Shaping a nanobody against YjcQ

This site on YjcQ, a protein from Bacillales, mixes water-avoiding side chains with polar and charged ones across strands, loops and helices. A binder has to cover the oily patches without stripping water from charges it cannot pair.

The target sequence is: MISNVKKYIDQDDRYTALIKKVHKNPYIEAKDLLENISENDLTFYENAINQLTNEFIFVELTSQAGSTVESRVPKKIFIINPEVSDELDKIFS

The starting nanobody, with binding loops CDR1 to CDR3, is: EVQLQASGGGLVQAGGSLRLSCAASRSIFDLFIMGWYRQAPGKQRELVASILPKDTTYYPDSVKGRFAISRDNAENTVYLQMNSLKPEDTAVYYCNTRDRYKREFWGQGTQVTVSS

Folding the sequences together gives this model.
Amino acid sequence: MISNVKKYIDQDDRYTALIKKVHKNPYIEAKDLLENISENDLTFYENAINQLTNEFIFVELTSQAGSTVESRVPKKIFIINPEVSDELDKIFS
Amino acid sequence: EVQLQASGGGLVQAGGSLRLSCAASRSIFDLFIMGWYRQAPGKQRELVASILPKDTTYYPDSVKGRFAISRDNAENTVYLQMNSLKPEDTAVYYCNTRDRYKREFWGQGTQVTVSS
Repeated sequence: MISNVKKYIDQDDRYTALIKKVHKNPYIEAKDLLENISENDLTFYENAINQLTNEFIFVELTSQAGSTVESRVPKKIFIINPEVSDELDKIFS
Repeated sequence: EVQLQASGGGLVQAGGSLRLSCAASRSIFDLFIMGWYRQAPGKQRELVASILPKDTTYYPDSVKGRFAISRDNAENTVYLQMNSLKPEDTAVYYCNTRDRYKREFWGQGTQVTVSS
């Protein structure tokens, strides 16, 4: 196993919740991923998203609706790295 | 090490359809994430379709319901079916993939021009 995903799951239930949400909702947008997070936890979850992306557990895709005028809204969307996805299926089964 | 060849672009009237093809130089079962991007002059490249292993797909709202991505692993080819085309769909279209080692590969673009 190359990924550190089990380390994060064992470390904090908030990592587990975040990983489960992306695993169940491929291509989830960053704003929906942080929906309903309390202000006290927001910094943790923002840092956790960045850390899981740096660990290659999450893959970030950017959909930049490249409208020039009114709707220039870049979107960050996330999937689980397919190489990690089968391990998560076993862990969360 | 993966070469991607995009084709199928052209000039089409608004309301028309085109089907783009992206042929890969090797088997695409090792290719994790397949996608189509487009770039119009003066704009940033944007994702218009993506497909994962087990065929989960994504489309942004600007093309959802009009564009369909699919793949044929036996032919090592990914397709983009574009229907109900609009002048704002005019762009160079690129196919893209990542392999098991997270290396990203891009095809040469194919021009799509939609006249009103």

Numbering is sequential along each chain and follows no antibody scheme. All structures and outcomes come from computational prediction, with nothing measured. Each step mutates the parent, the best design so far.

What happens when the nanobody takes I33L, L52I and K102R together?

It becomes a better predicted binder, and this variant is the new parent. In CDR1, Leu33 trades the target's Val59 and Ile79 for Leu61, while Ile52 in CDR2 still rests on target Tyr27 and Ile79. In CDR3, Arg102 keeps lysine's contact with target Phe56 and adds a hydrogen bond to the backbone of target Asn54. That bond may contribute, but no mutation is tested alone.

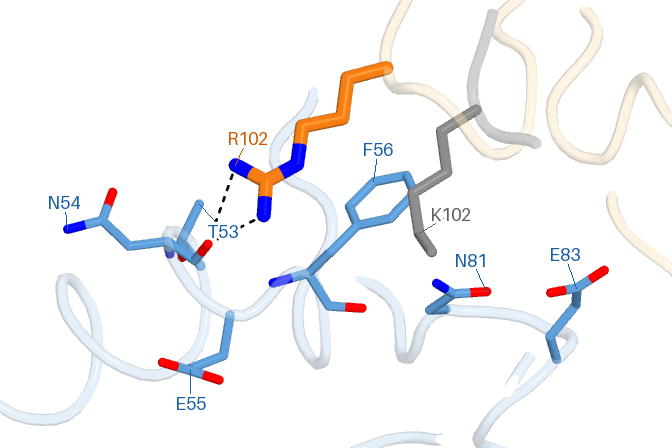
K102R near target Asn54 and Phe56, with the old side chain gray, the new one orange and target residues blue. Throughout, dashed lines are the polar contacts of just the one model drawn; the description keeps to bonds found in a majority of the models.

How do I51T and R100N fare?

The pair is expected to hurt. Thr51 in CDR2 preserves a backbone hydrogen bond to target Tyr27. In CDR3, Arg100 forms a salt bridge with target Glu83, whereas neutral Asn100 offers only a hydrogen bond and packing. Losing the charge pair is a plausible cause.

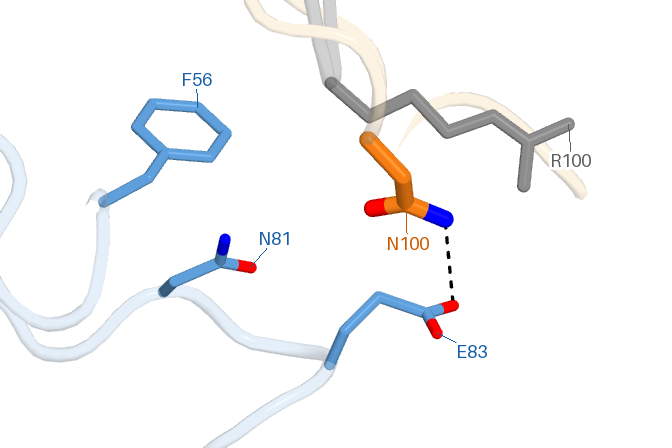
R100N beside target Phe56 and Glu83.

What comes of P53M with D99W?

The result is a far poorer predicted binder, and its pose shifts. Pro53 in CDR2 lies against target Pro82; flexible Met53 also reaches Glu83, but binder Phe32 leaves Pro82 and binder Ser50 loses Tyr27. In CDR3, Asp99 grazes target Phe56, while bulky Trp99 finds no lasting partner. Either mutation could be unsettling the fit.

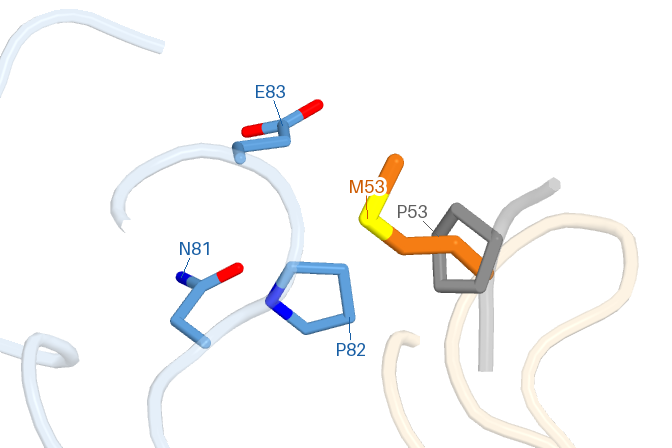
P53M near target Pro82 and Glu83, with the old binder laid onto the new pose.

And P53E with R98K?

By the model, this variant is less likely to bind. Glu53 still touches target Pro82 but brings a negative charge close to Asp86, probably causing repulsion. Lys98 in CDR3 keeps arginine's contact with target Val59 and adds Phe56, without rescuing the pair.

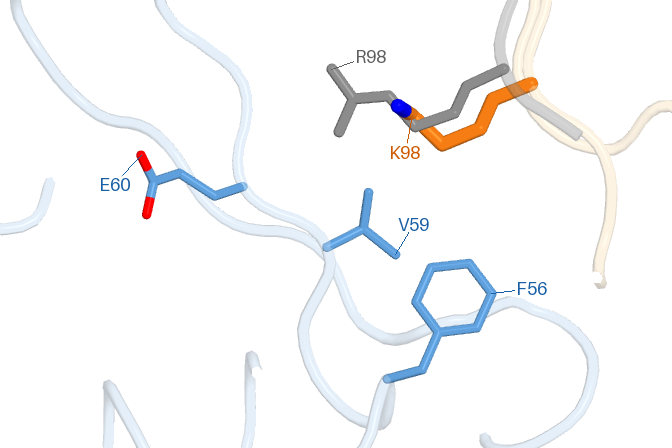
R98K beside target Phe56 and Val59.

What do L33F and R100Y do?

They are expected to hurt greatly. Phe33 meets target Leu61 just as leucine does, so its bulk gains no new partner. Tyr100 spreads over target Pro82 and Glu83 but cannot supply the salt bridge. Binder Ser50 also stops packing against Tyr27, so the cost may extend into CDR2.

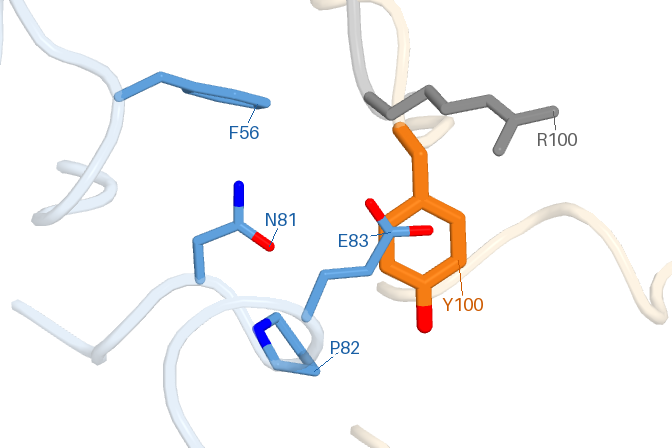
R100Y near target Pro82 and Glu83.

How does the nanobody respond to S50P, P53R and Y58E?

It is far less likely to bind, and the model cannot place it reliably. In the parent, Ser50 hydrogen-bonds to target Tyr27, Pro53 meets Pro82, and Tyr58 covers Tyr27 and Ile77. Removing serine's hydroxyl and putting charges at both packing positions plausibly undoes CDR2's fit.

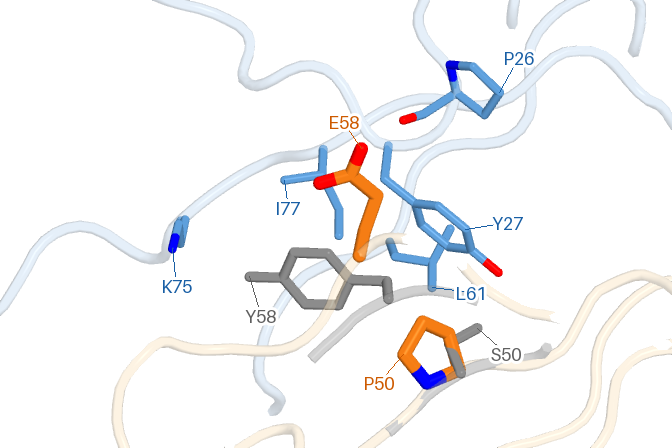
Y58E and S50P near target Tyr27 and Ile77, with the variant laid onto the earlier design's pose.

What about K54N and D99W?

These give a poorer predicted binder. Lys54 in CDR2 only brushes target Asp89, and neither Asn54 nor Trp99 holds a contact. Binder Ile52 also comes off Tyr27 and Ile79, and Arg102 loses its hydrogen bond. Positions that hardly touch the target may still support those that do.

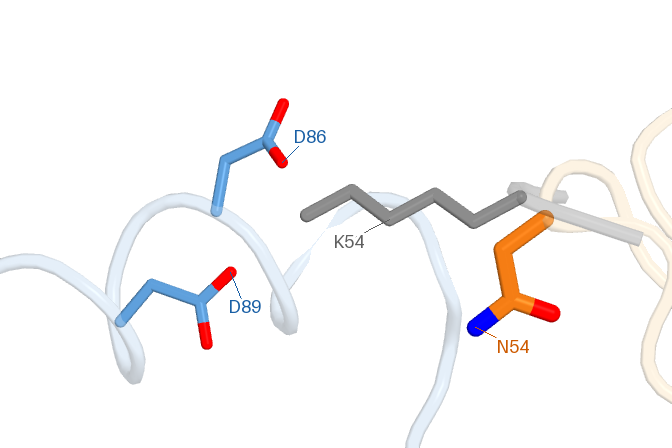
K54N near target Asp86 and Asp89.

Where do I51P and I52E lead?

Predicted binding falls steeply, and no dependable pose emerges. Proline lacks a backbone NH and constrains the chain just where binder Ile51 hydrogen-bonds to target Tyr27. Glutamate puts a charge where Ile52 covers Tyr27 and Ile79. Either could disrupt this patch.

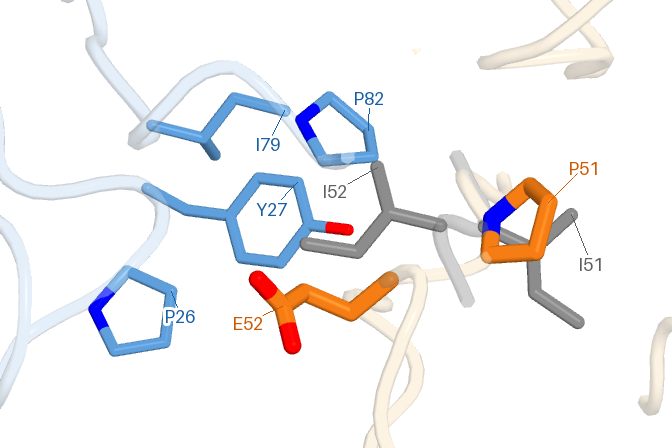
I52E and I51P near target Tyr27 and Ile79.

What is the effect of P53T and R100K?

The model makes this a poorer binder. Thr53 scarcely reaches target Pro82, which proline packs against. Lys100 stays positive and touches target Glu83, yet forms no salt bridge. Arginine's longer reach and broad charged tip may matter as well as its charge.

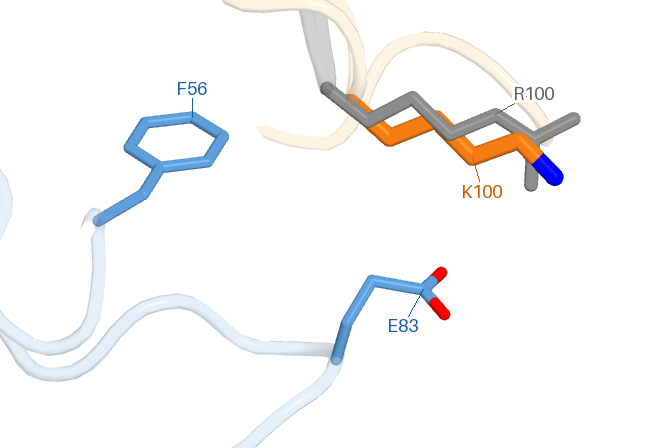
R100K beside target Phe56 and Glu83.

How do S50P, I51V and R100S turn out?

Together they make a much poorer predicted binder. Pro50 touches target Tyr27 and Leu61 but lacks serine's hydrogen bond, Val51 loses the backbone bond, and neighboring Ile52 leaves Tyr27 and Ile79. Ser100 hydrogen-bonds to target Glu83 in place of the salt bridge. Both CDR2 and CDR3 thus appear to lose their grip.

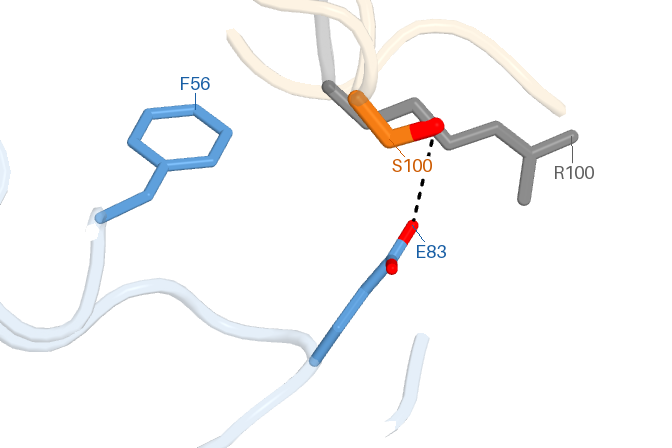
R100S beside target Phe56 and Glu83.

What follows from F32L and I52L?

This pair is expected to help and is carried forward as the parent. In CDR1, Phe32 packs on target Pro82, whereas the smaller Leu32 reaches Phe56 and Glu83 too, perhaps because it fits between them more easily. Leu52 restores the starting residue and still covers target Tyr27 and Ile79. The contacts point toward Leu32, though its effect is not isolated.

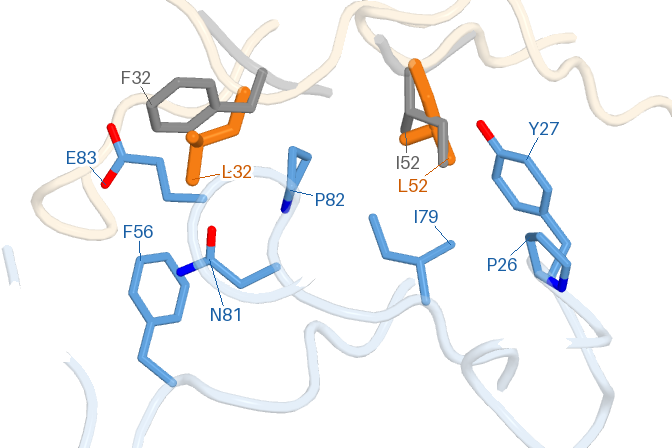
F32L and I52L among target Tyr27, Phe56, Ile79 and Pro82.

What happens with L52E and T57D?

The nanobody shifts position and is much less likely to bind, by the model. Glu52 hydrogen-bonds to target Tyr27 and touches Pro82, but abandons Ile79. Asp57 loses threonine's faint contact with Tyr27, and binder Lys54 loses the salt bridge it makes to Asp89 in this parent. Added negative charge probably suits neither the oily patch nor the acidic helix nearby.

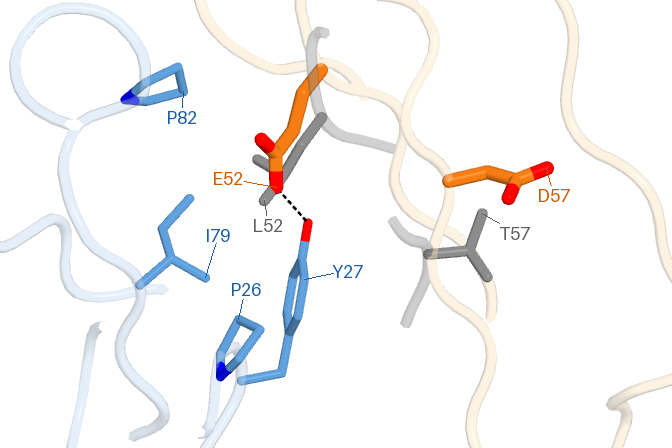
L52E and T57D near target Tyr27, Ile79 and Pro82.

How about F29S with R102N?

The outcome is a better predicted binder, which becomes the parent. Position 29 in CDR1 has no stable target contact before or after. Asn102 stays against target Phe56 but gives up arginine's backbone hydrogen bond, and binder Leu32 leaves Glu83. The contacts do not explain the gain, though they suggest that bond is dispensable.

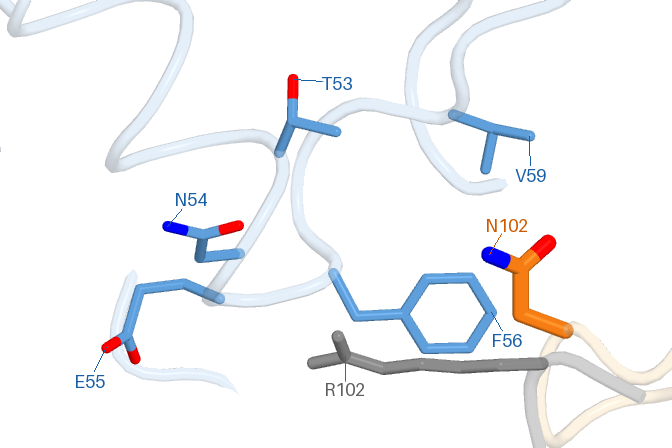
R102N beside target Asn54 and Phe56.

What do L33T and R100Y bring?

They lower predicted binding. In this parent Leu33 lightly touches target Val59, Leu61 and Ile79; smaller, polar Thr33 skims only Ile79. Tyr100 contacts target Asn81, Pro82 and Glu83 without a salt bridge, and framework Leu47 loses its backbone hydrogen bond to target Ser63. Broader packing apparently does not cover these losses.

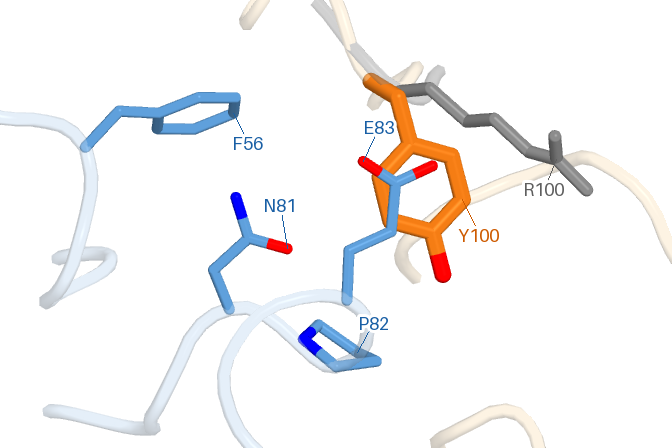
R100Y among target Asn81, Pro82 and Glu83.

And if R100Y comes with M34L and T56V?

The trio is expected to hurt. Binder position 34 stays clear of the target, and Val56 in CDR2 packs on target Pro26 and Tyr27 as threonine does. The salt bridge to Glu83 again disappears, as do the backbone hydrogen bonds from framework Arg45 and Leu47 to target Gln64 and Ser63. Those polar losses seem the likeliest explanation.

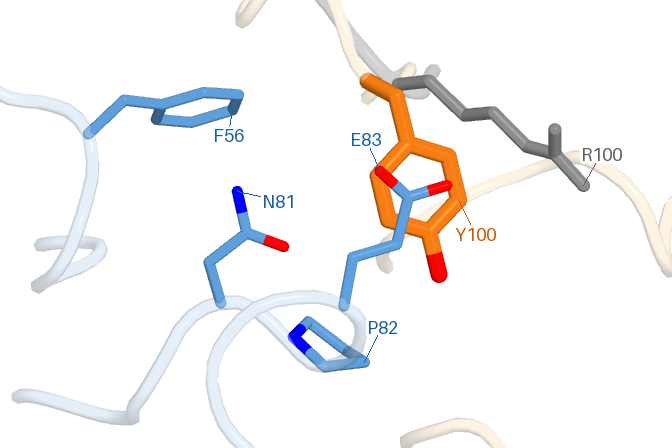
R100Y near target Phe56, Pro82 and Glu83.

What results from I51V and N102P?

The variant is a poorer predicted binder. Val51 again lacks the backbone bond to target Tyr27, suggesting that this side chain influences how the backbone sits. Pro102 keeps contact with target Phe56, but binder Leu32 moves from Phe56 to Glu83 and Arg100 loses its salt bridge. Proline may be reshaping CDR3.

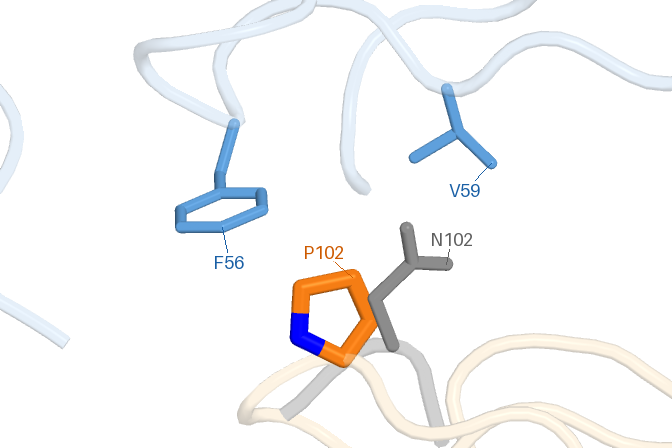
N102P beside target Phe56 and Val59.

How do L52K and T56S play out?

The model rates binding as far less likely. Lys52 leaves target Tyr27 and Ile79 for Pro82, while Ser56, lacking threonine's methyl group, loses Pro26 and Tyr27. Backbone hydrogen bonds from binder Arg45, Leu47 and Ile51 vanish too. Taken with the glutamate variants, this suggests position 52 tolerates neither charge.

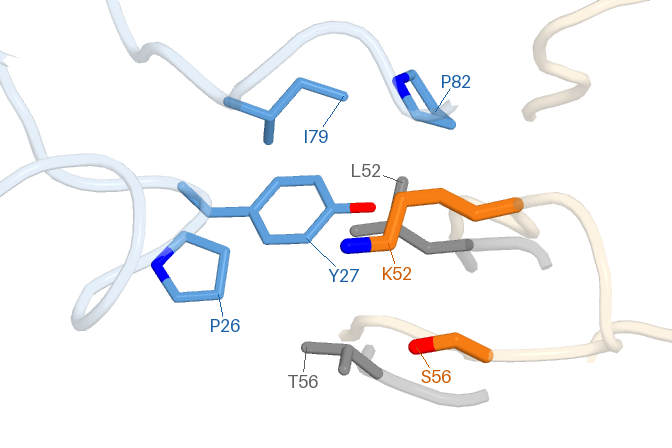
L52K and T56S near target Pro26, Tyr27 and Ile79.

What happens with Y101F and N102W?

These CDR3 mutations are expected to hurt badly. Phe101 loses tyrosine's slight touch on target Phe56. Trp102 extends from Phe56 to Val59, Asn81 and Pro82, but binder Leu32 comes off Phe56 and the framework's backbone bonds to Ser63 and Gln64 break. The large ring may crowd out existing contacts.

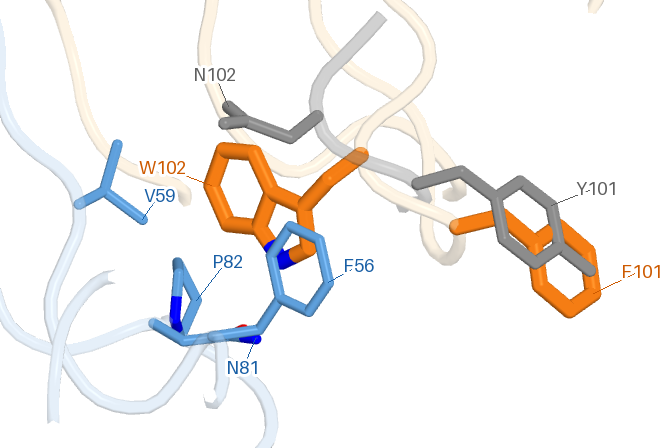
N102W and Y101F near target Phe56, Val59, Asn81 and Pro82.

Which design comes out best?

It is the parent made by F29S and R102N, which differs from the start by F29S, F32L, I33L and K102N. It is a far better predicted binder than the start, with a confidently modelled interface.

Its sequence is: EVQLQASGGGLVQAGGSLRLSCAASRSISDLLLMGWYRQAPGKQRELVASILPKDTTYYPDSVKGRFAISRDNAENTVYLQMNSLKPEDTAVYYCNTRDRYNREFWGQGTQVTVSS

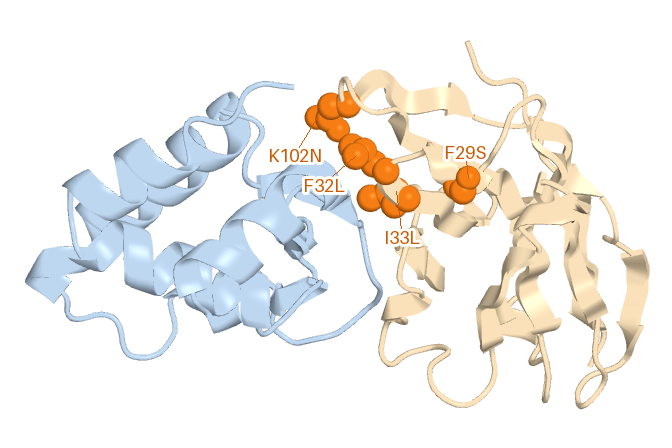
The final complex, with the target pale blue, the binder pale orange and side chains that differ from the start as orange spheres.

What does this target want from a binder?

The predictions favor a close fit around target Tyr27. That means Ser50 for a hydrogen bond, Ile51 for its backbone bond, leucine or isoleucine at 52 to cover Ile79 as well, Thr56 against Pro26 and Tyr58 against Ile77. Target Pro82 and Phe56 suit moderately sized partners, namely binder Pro53, Leu32 and Asn102, with Leu33 nearby.

On the acidic helix, the model favors Arg100 paired with target Glu83 and Lys54 paired with Asp86. Binder Arg98 rests on Val59 and hydrogen-bonds to the Glu60 backbone, while framework residues 44 to 47 hold the target stretch from Leu61 to Ala65.

The predictions argue against charge at binder position 52, acid near target Asp86, proline at 50, 51 or 102, tryptophan at 99 or 102, and replacing Arg100. Because every step combines mutations, these preferences are inferences, firmest where a pattern repeats.